# Mutating a nanobody against a Flavobacteriaceae N-acetyltransferase

Target N-acetyltransferase: MKKESNYTIKQISSVKTYIVRHPVLREGRPIEDCAFDNDDLETTLHFGLYTNNDLVGVATFLLNNNQLFSETNQYQLRGMGVLKSHQGFGFGDSLLQYGEQQIKLKDGALIWFNAREIAIGFYEKNNYQTIGDSFEIKGVGKHYVMYKKL

Starting nanobody: QVQLVESGGGSVQAGGSLRLSCAASGRTSSIIIMAWFRQAPGKERENVAVILVGVDTTYYAESVKGRFTISRDNAKNTVYLQMNSLKPEDTAVYYCAAKLRNLDPGAPAKGKYYWGQGTQVTVSS

The site spans the target's helical residues Val15, Lys16, Tyr18, Ile31 and Glu32 and an acidic loop from Ala35 to Leu41. The binder's CDR1 and CDR2 meet the helices, while CDR3 follows the loop. Numbering is sequential along each chain and follows no antibody scheme.

All structures and binding effects here are computational predictions, not measurements. Each round mutates the incumbent, the best binder so far.

## Round 1

Would mutating Leu52 to Trp strengthen how the binder grips the target?

Prediction: No, it weakens the grip greatly. In CDR2, Leu52 rests against target Val15 and Tyr18, whereas the Trp variant cannot be placed reliably. The indole is probably too bulky for this hydrophobic patch.

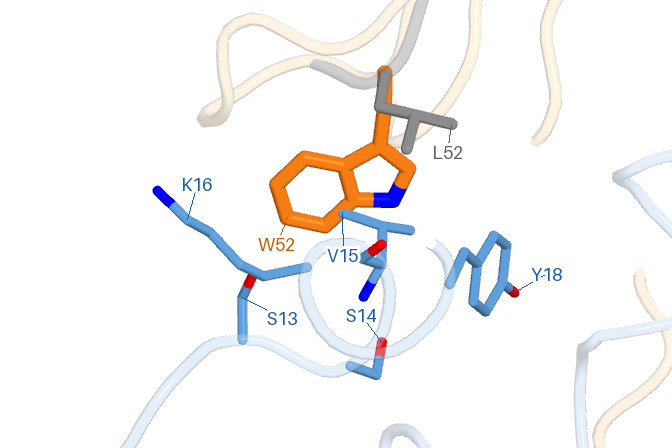
Leu52 to Trp, overlaid on the earlier pose, with the old side chain gray, the new one orange and target residues, including Val15 and Tyr18, blue. These views use one predicted model apiece and draw its polar contacts as dashes; a bond that most other predictions lack is treated as absent in the text.

## Round 2

Weaker or stronger: the binder with Ile33 to Arg and Asn102 to Lys?

Prediction: Much weaker. Ile33 in CDR1 grazes target Val15 and Tyr18, and Asn102 in CDR3 makes a backbone hydrogen bond to target Asp40. The variant has no dependable bound structure. A charge beside the hydrophobic patch may be costly, but either mutation could be responsible.

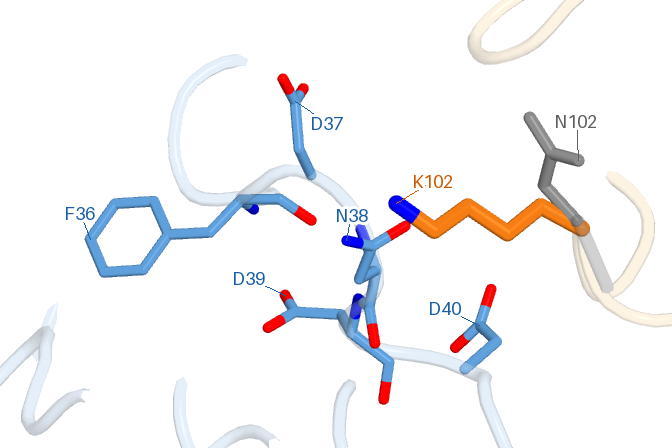
Asn102 to Lys, overlaid on the earlier pose, beside target Phe36 through Asp40.

## Round 3

What does Val55 to His do to target engagement?

Prediction: Probably weaker engagement. Val55 in CDR2 lies against target Lys16, and His keeps that contact while also reaching target Ile19. The added contact does not pay off, perhaps because a polar ring suits these hydrocarbon surfaces less well than valine.

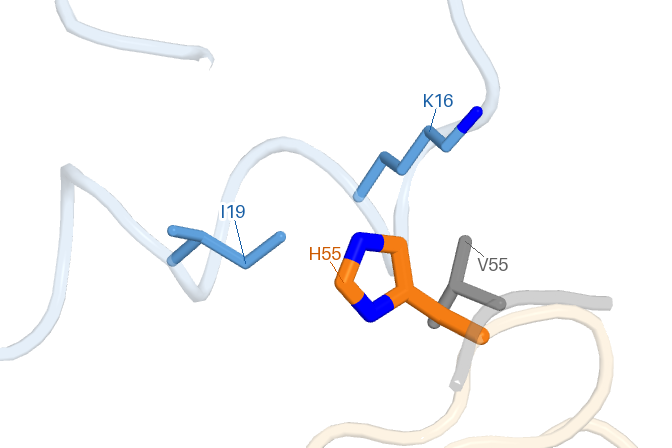
Val55 to His, with target Lys16 and Ile19.

## Round 4

What's the binding outcome of Asp104 to Arg?

Prediction: An improvement, and this variant becomes the incumbent. Both side chains at this CDR3 position only skim target Asn38 and Leu41, so direct contacts do not explain the gain. Trading a negative charge for a positive one plausibly helps at longer range, given the target's acidic loop.

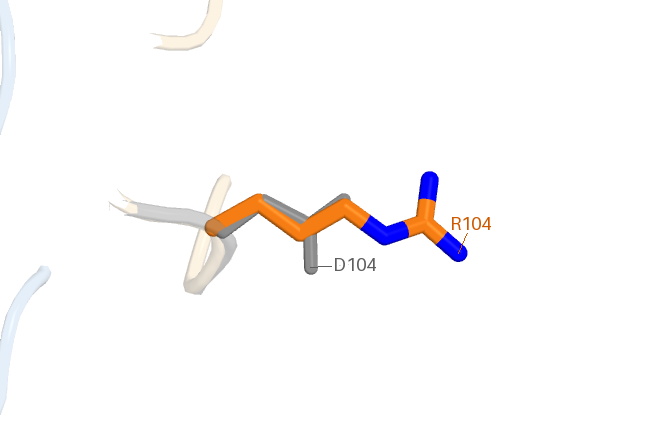
Asp104 to Arg, with no target residue near enough to be drawn.

## Round 5

Would Leu52 to Ile, together with Arg104 to Leu, tighten the binder's grip?

Prediction: No, it loosens the grip sharply. In the incumbent, Leu52 contacts target Tyr18 and Arg104 brushes target Asn38 and Leu41, but the variant finds no convincing placement. Isoleucine branches closer to the backbone and may fit poorly, though the loss of the positive charge could also contribute.

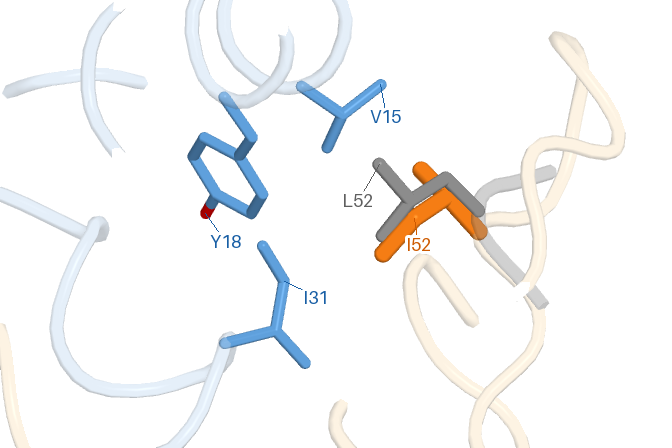
Leu52 to Ile, with target Val15, Tyr18 and Ile31.

## Round 6

Weaker or stronger: the binder with Leu103 to Thr?

Prediction: Neither, so the incumbent stays. Leu103 in CDR3 leans on target Asp40, while the smaller Thr only grazes target Asp40 and Leu41. A hydrocarbon side chain against a carboxylate probably offers little to lose.

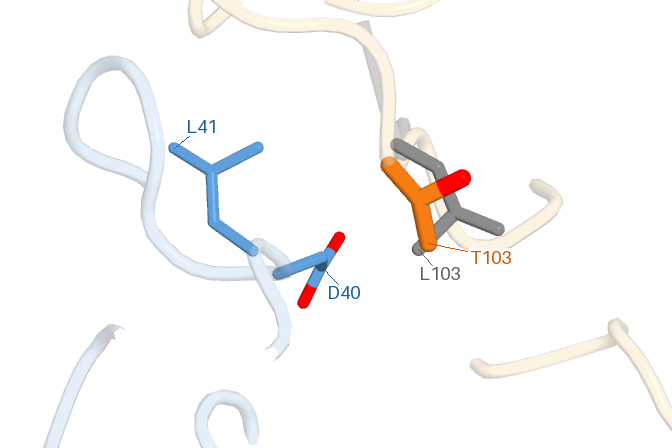
Leu103 to Thr, with target Asp40 and Leu41.

## Round 7

What consequence do Pro108 to Phe and Lys110 to Leu have for target engagement?

Prediction: Probably weaker engagement. In CDR3, position 108 hardly reaches target Asp37 as either residue. Lys110 lies against target Asp33 and forms a salt bridge with it, whereas Leu contacts target Ala35 instead.

Elsewhere, Ile33 gains contact with target Glu32 and Arg101 gains a salt bridge to target Asp40. However, Asn102 loses its backbone hydrogen bond to target Asp40, and Ala109 its packing against target Asp37. Removing the charge, the rigid proline or both may reshape CDR3.

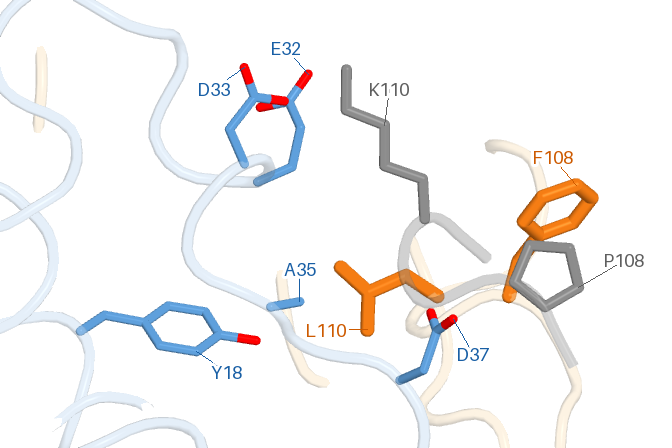
Pro108 to Phe and Lys110 to Leu, with target residues including Asp33, Ala35 and Asp37.

## Round 8

What's the binding outcome of Leu52 to Phe?

Prediction: A large reduction. Leucine's contact with target Tyr18 gives way to a complex too uncertain to interpret. As with Trp, hydrophobicity alone seems insufficient, and a rigid aromatic ring probably does not fit.

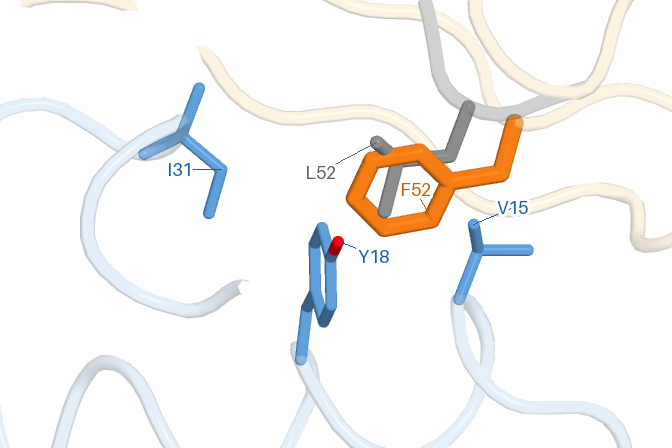
Leu52 to Phe, with target Val15, Tyr18 and Ile31.

## Round 9

Would Asn102 to Asp and Ala109 to Ser strengthen the binder's hold?

Prediction: No, they weaken it greatly. Asp102 keeps the backbone hydrogen bond to target Asp40. Ser109, also in CDR3, keeps alanine's packing against target Ala35, Phe36 and Asp37 and its backbone hydrogen bond to Asp37, and even adds a hydrogen bond to that residue.

These contacts do not explain the loss. The acidic loop may repel the new carboxylate, or the serine hydroxyl may be costly to bury.

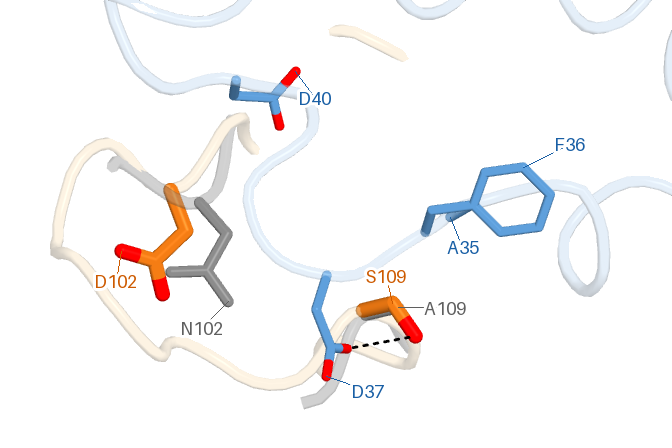
Asn102 to Asp and Ala109 to Ser, with target Ala35, Phe36, Asp37 and Asp40.

## Round 10

Weaker or stronger: the binder with Leu52 to Thr?

Prediction: Much weaker. Thr contacts target Val15 but gives up leucine's contact with target Tyr18. Since a smaller polar residue and larger aromatic ones all fare badly, this position appears to need leucine's particular size and nonpolar shape.

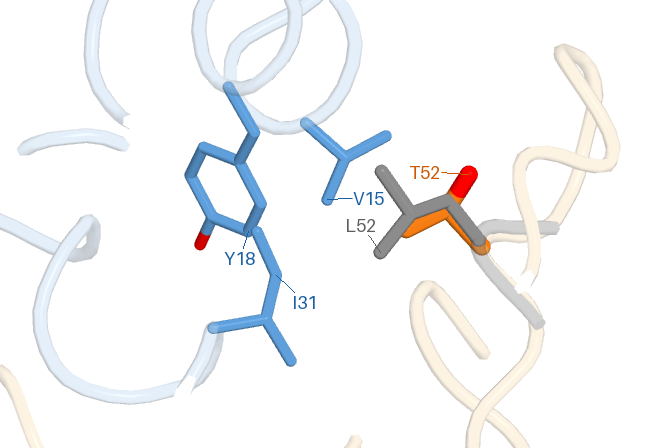
Leu52 to Thr, with target Val15, Tyr18 and Ile31.

## Round 11

How does Leu103 to Ile affect target engagement?

Prediction: Probably no change in engagement, and the incumbent stands. Like Thr, Ile exchanges packing against target Asp40 for a light touch on target Asp40 and Leu41. The position seems tolerant of both polar and nonpolar side chains.

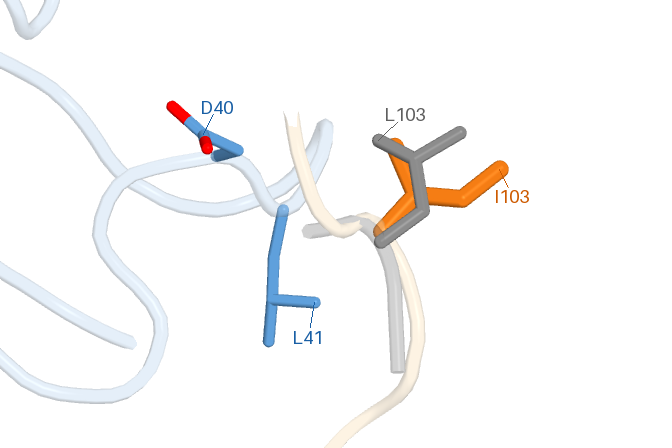
Leu103 to Ile, with target Asp40 and Leu41.

## Round 12

What's the binding outcome of Val50 to Met with Tyr113 to Ser?

Prediction: A large reduction. In the incumbent, Val50 in CDR2 sits against target Ile31, and Tyr113 in CDR3 just reaches target Glu32. No trustworthy pose emerges for the variant. Methionine may crowd the interface, or losing the tyrosine ring may unsettle CDR3, and this round cannot separate the two.

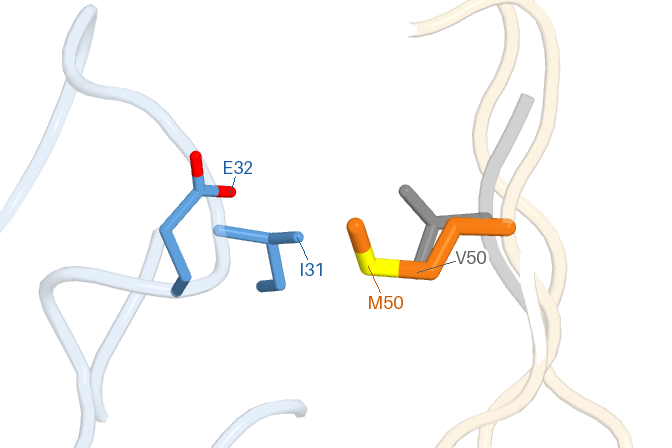
Val50 to Met, with target Ile31 and Glu32.

## Round 13

Would Val55 to Thr strengthen how the binder grips the target?

Prediction: No, it weakens the grip sharply. Both residues lie against target Lys16, so the contacts offer no explanation. Threonine has nearly valine's shape but replaces a methyl with a hydroxyl. Together with the His result, this suggests a preference for a nonpolar side chain.

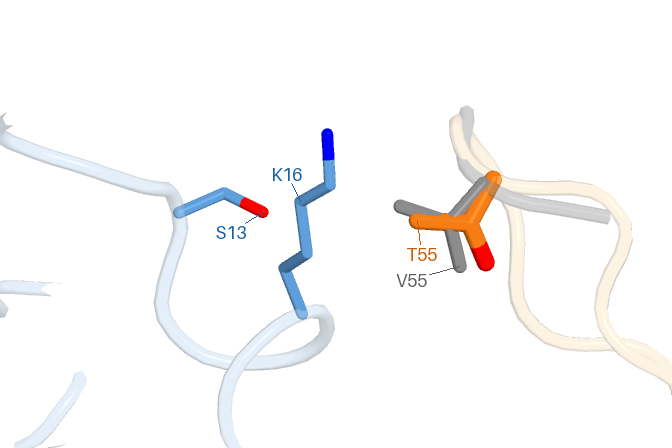
Val55 to Thr, with target Ser13 and Lys16.

## Round 14

Weaker or stronger: the binder with Ile32 to Lys and Leu103 to Thr?

Prediction: Stronger, and both mutations join the incumbent. In CDR1, Lys32 preserves isoleucine's contact with target Val15 and adds a salt bridge to target Asp40. Thr103 again replaces packing against target Asp40 with glancing contact there and at target Leu41.

Because Thr103 alone makes no meaningful difference in round 6, Lys32 probably supplies the gain. Its hydrocarbon stem can serve the hydrophobic patch while its charged tip reaches the acidic loop.

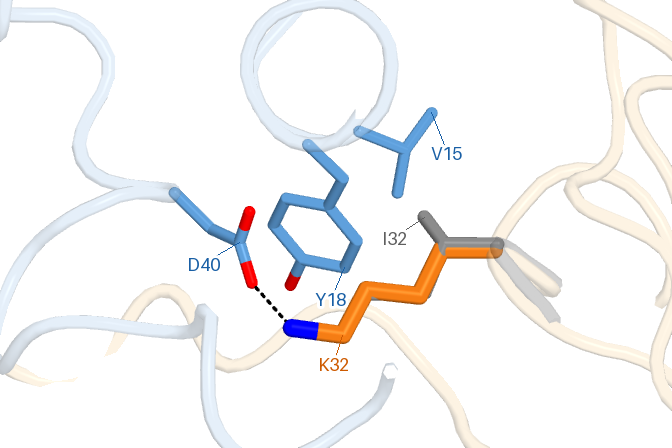
Ile32 to Lys, with target Val15, Tyr18 and Asp40.

## Round 15

What do Asn102 to His and Ala109 to Asn mean for target engagement?

Prediction: Probably much weaker engagement. His102 retains the backbone hydrogen bond to target Asp40. Asn109 retains its own to target Asp37, but loses alanine's packing against target Ala35, Phe36 and Asp37. That lost fit is a plausible cause, although His102 may share the blame.

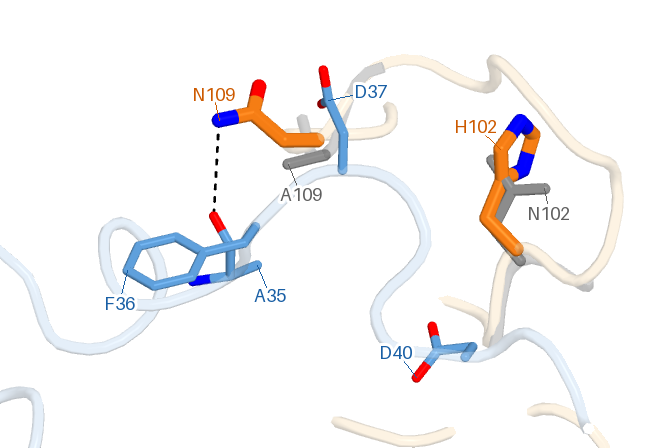
Asn102 to His and Ala109 to Asn, with target Ala35, Phe36, Asp37 and Asp40.

## The final design

The best design is the incumbent from round 14, carrying Ile32 to Lys, Leu103 to Thr and Asp104 to Arg. It is predicted to bind far better than the starting nanobody, and its interface is modelled with confidence.

Final nanobody: QVQLVESGGGSVQAGGSLRLSCAASGRTSSIKIMAWFRQAPGKERENVAVILVGVDTTYYAESVKGRFTISRDNAKNTVYLQMNSLKPEDTAVYYCAAKLRNTRPGAPAKGKYYWGQGTQVTVSS

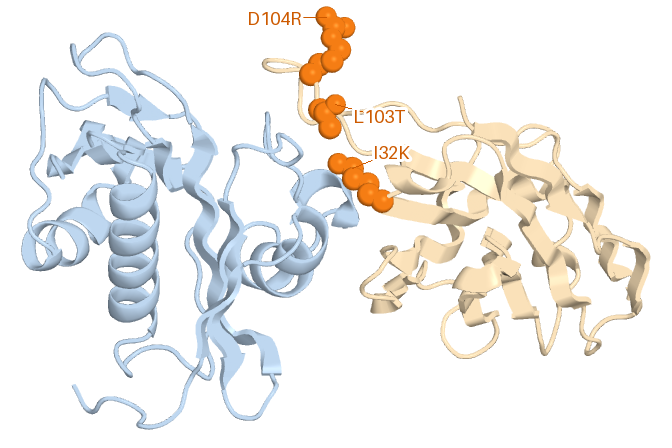
The final complex, with the target pale blue, the binder pale orange and the mutated side chains as orange spheres.

## What this target wants from a binder

At the helices, the predictions favor closely fitting aliphatic side chains: Leu52 against target Tyr18 and Val55 against target Lys16. Val50 and Tyr59 cover target Ile31, and Tyr113 hydrogen-bonds to target Glu32, though none of these three is tested alone.

Near the acidic loop, the predictions favor positive charge, with Lys32 pairing with target Asp40 and Arg104 probably acting from a distance. CDR3 holds the loop through backbone hydrogen bonds from Asn102, Gly106 and Ala109 to target Asp40, Asn38 and Asp37, respectively. Arg101, Pro105 and the small Ala109 add packing, while position 103 accepts Leu, Ile or Thr.

The predictions disfavor aromatic or small polar residues at binder position 52 and polar ones at 55. Paired mutations also caution, less decisively, against enlarging Ala109, replacing Asn102, or removing Pro108 and Lys110 together. Even positive charge needs careful placement, since Arg33 with Lys102 is expected to weaken binding greatly.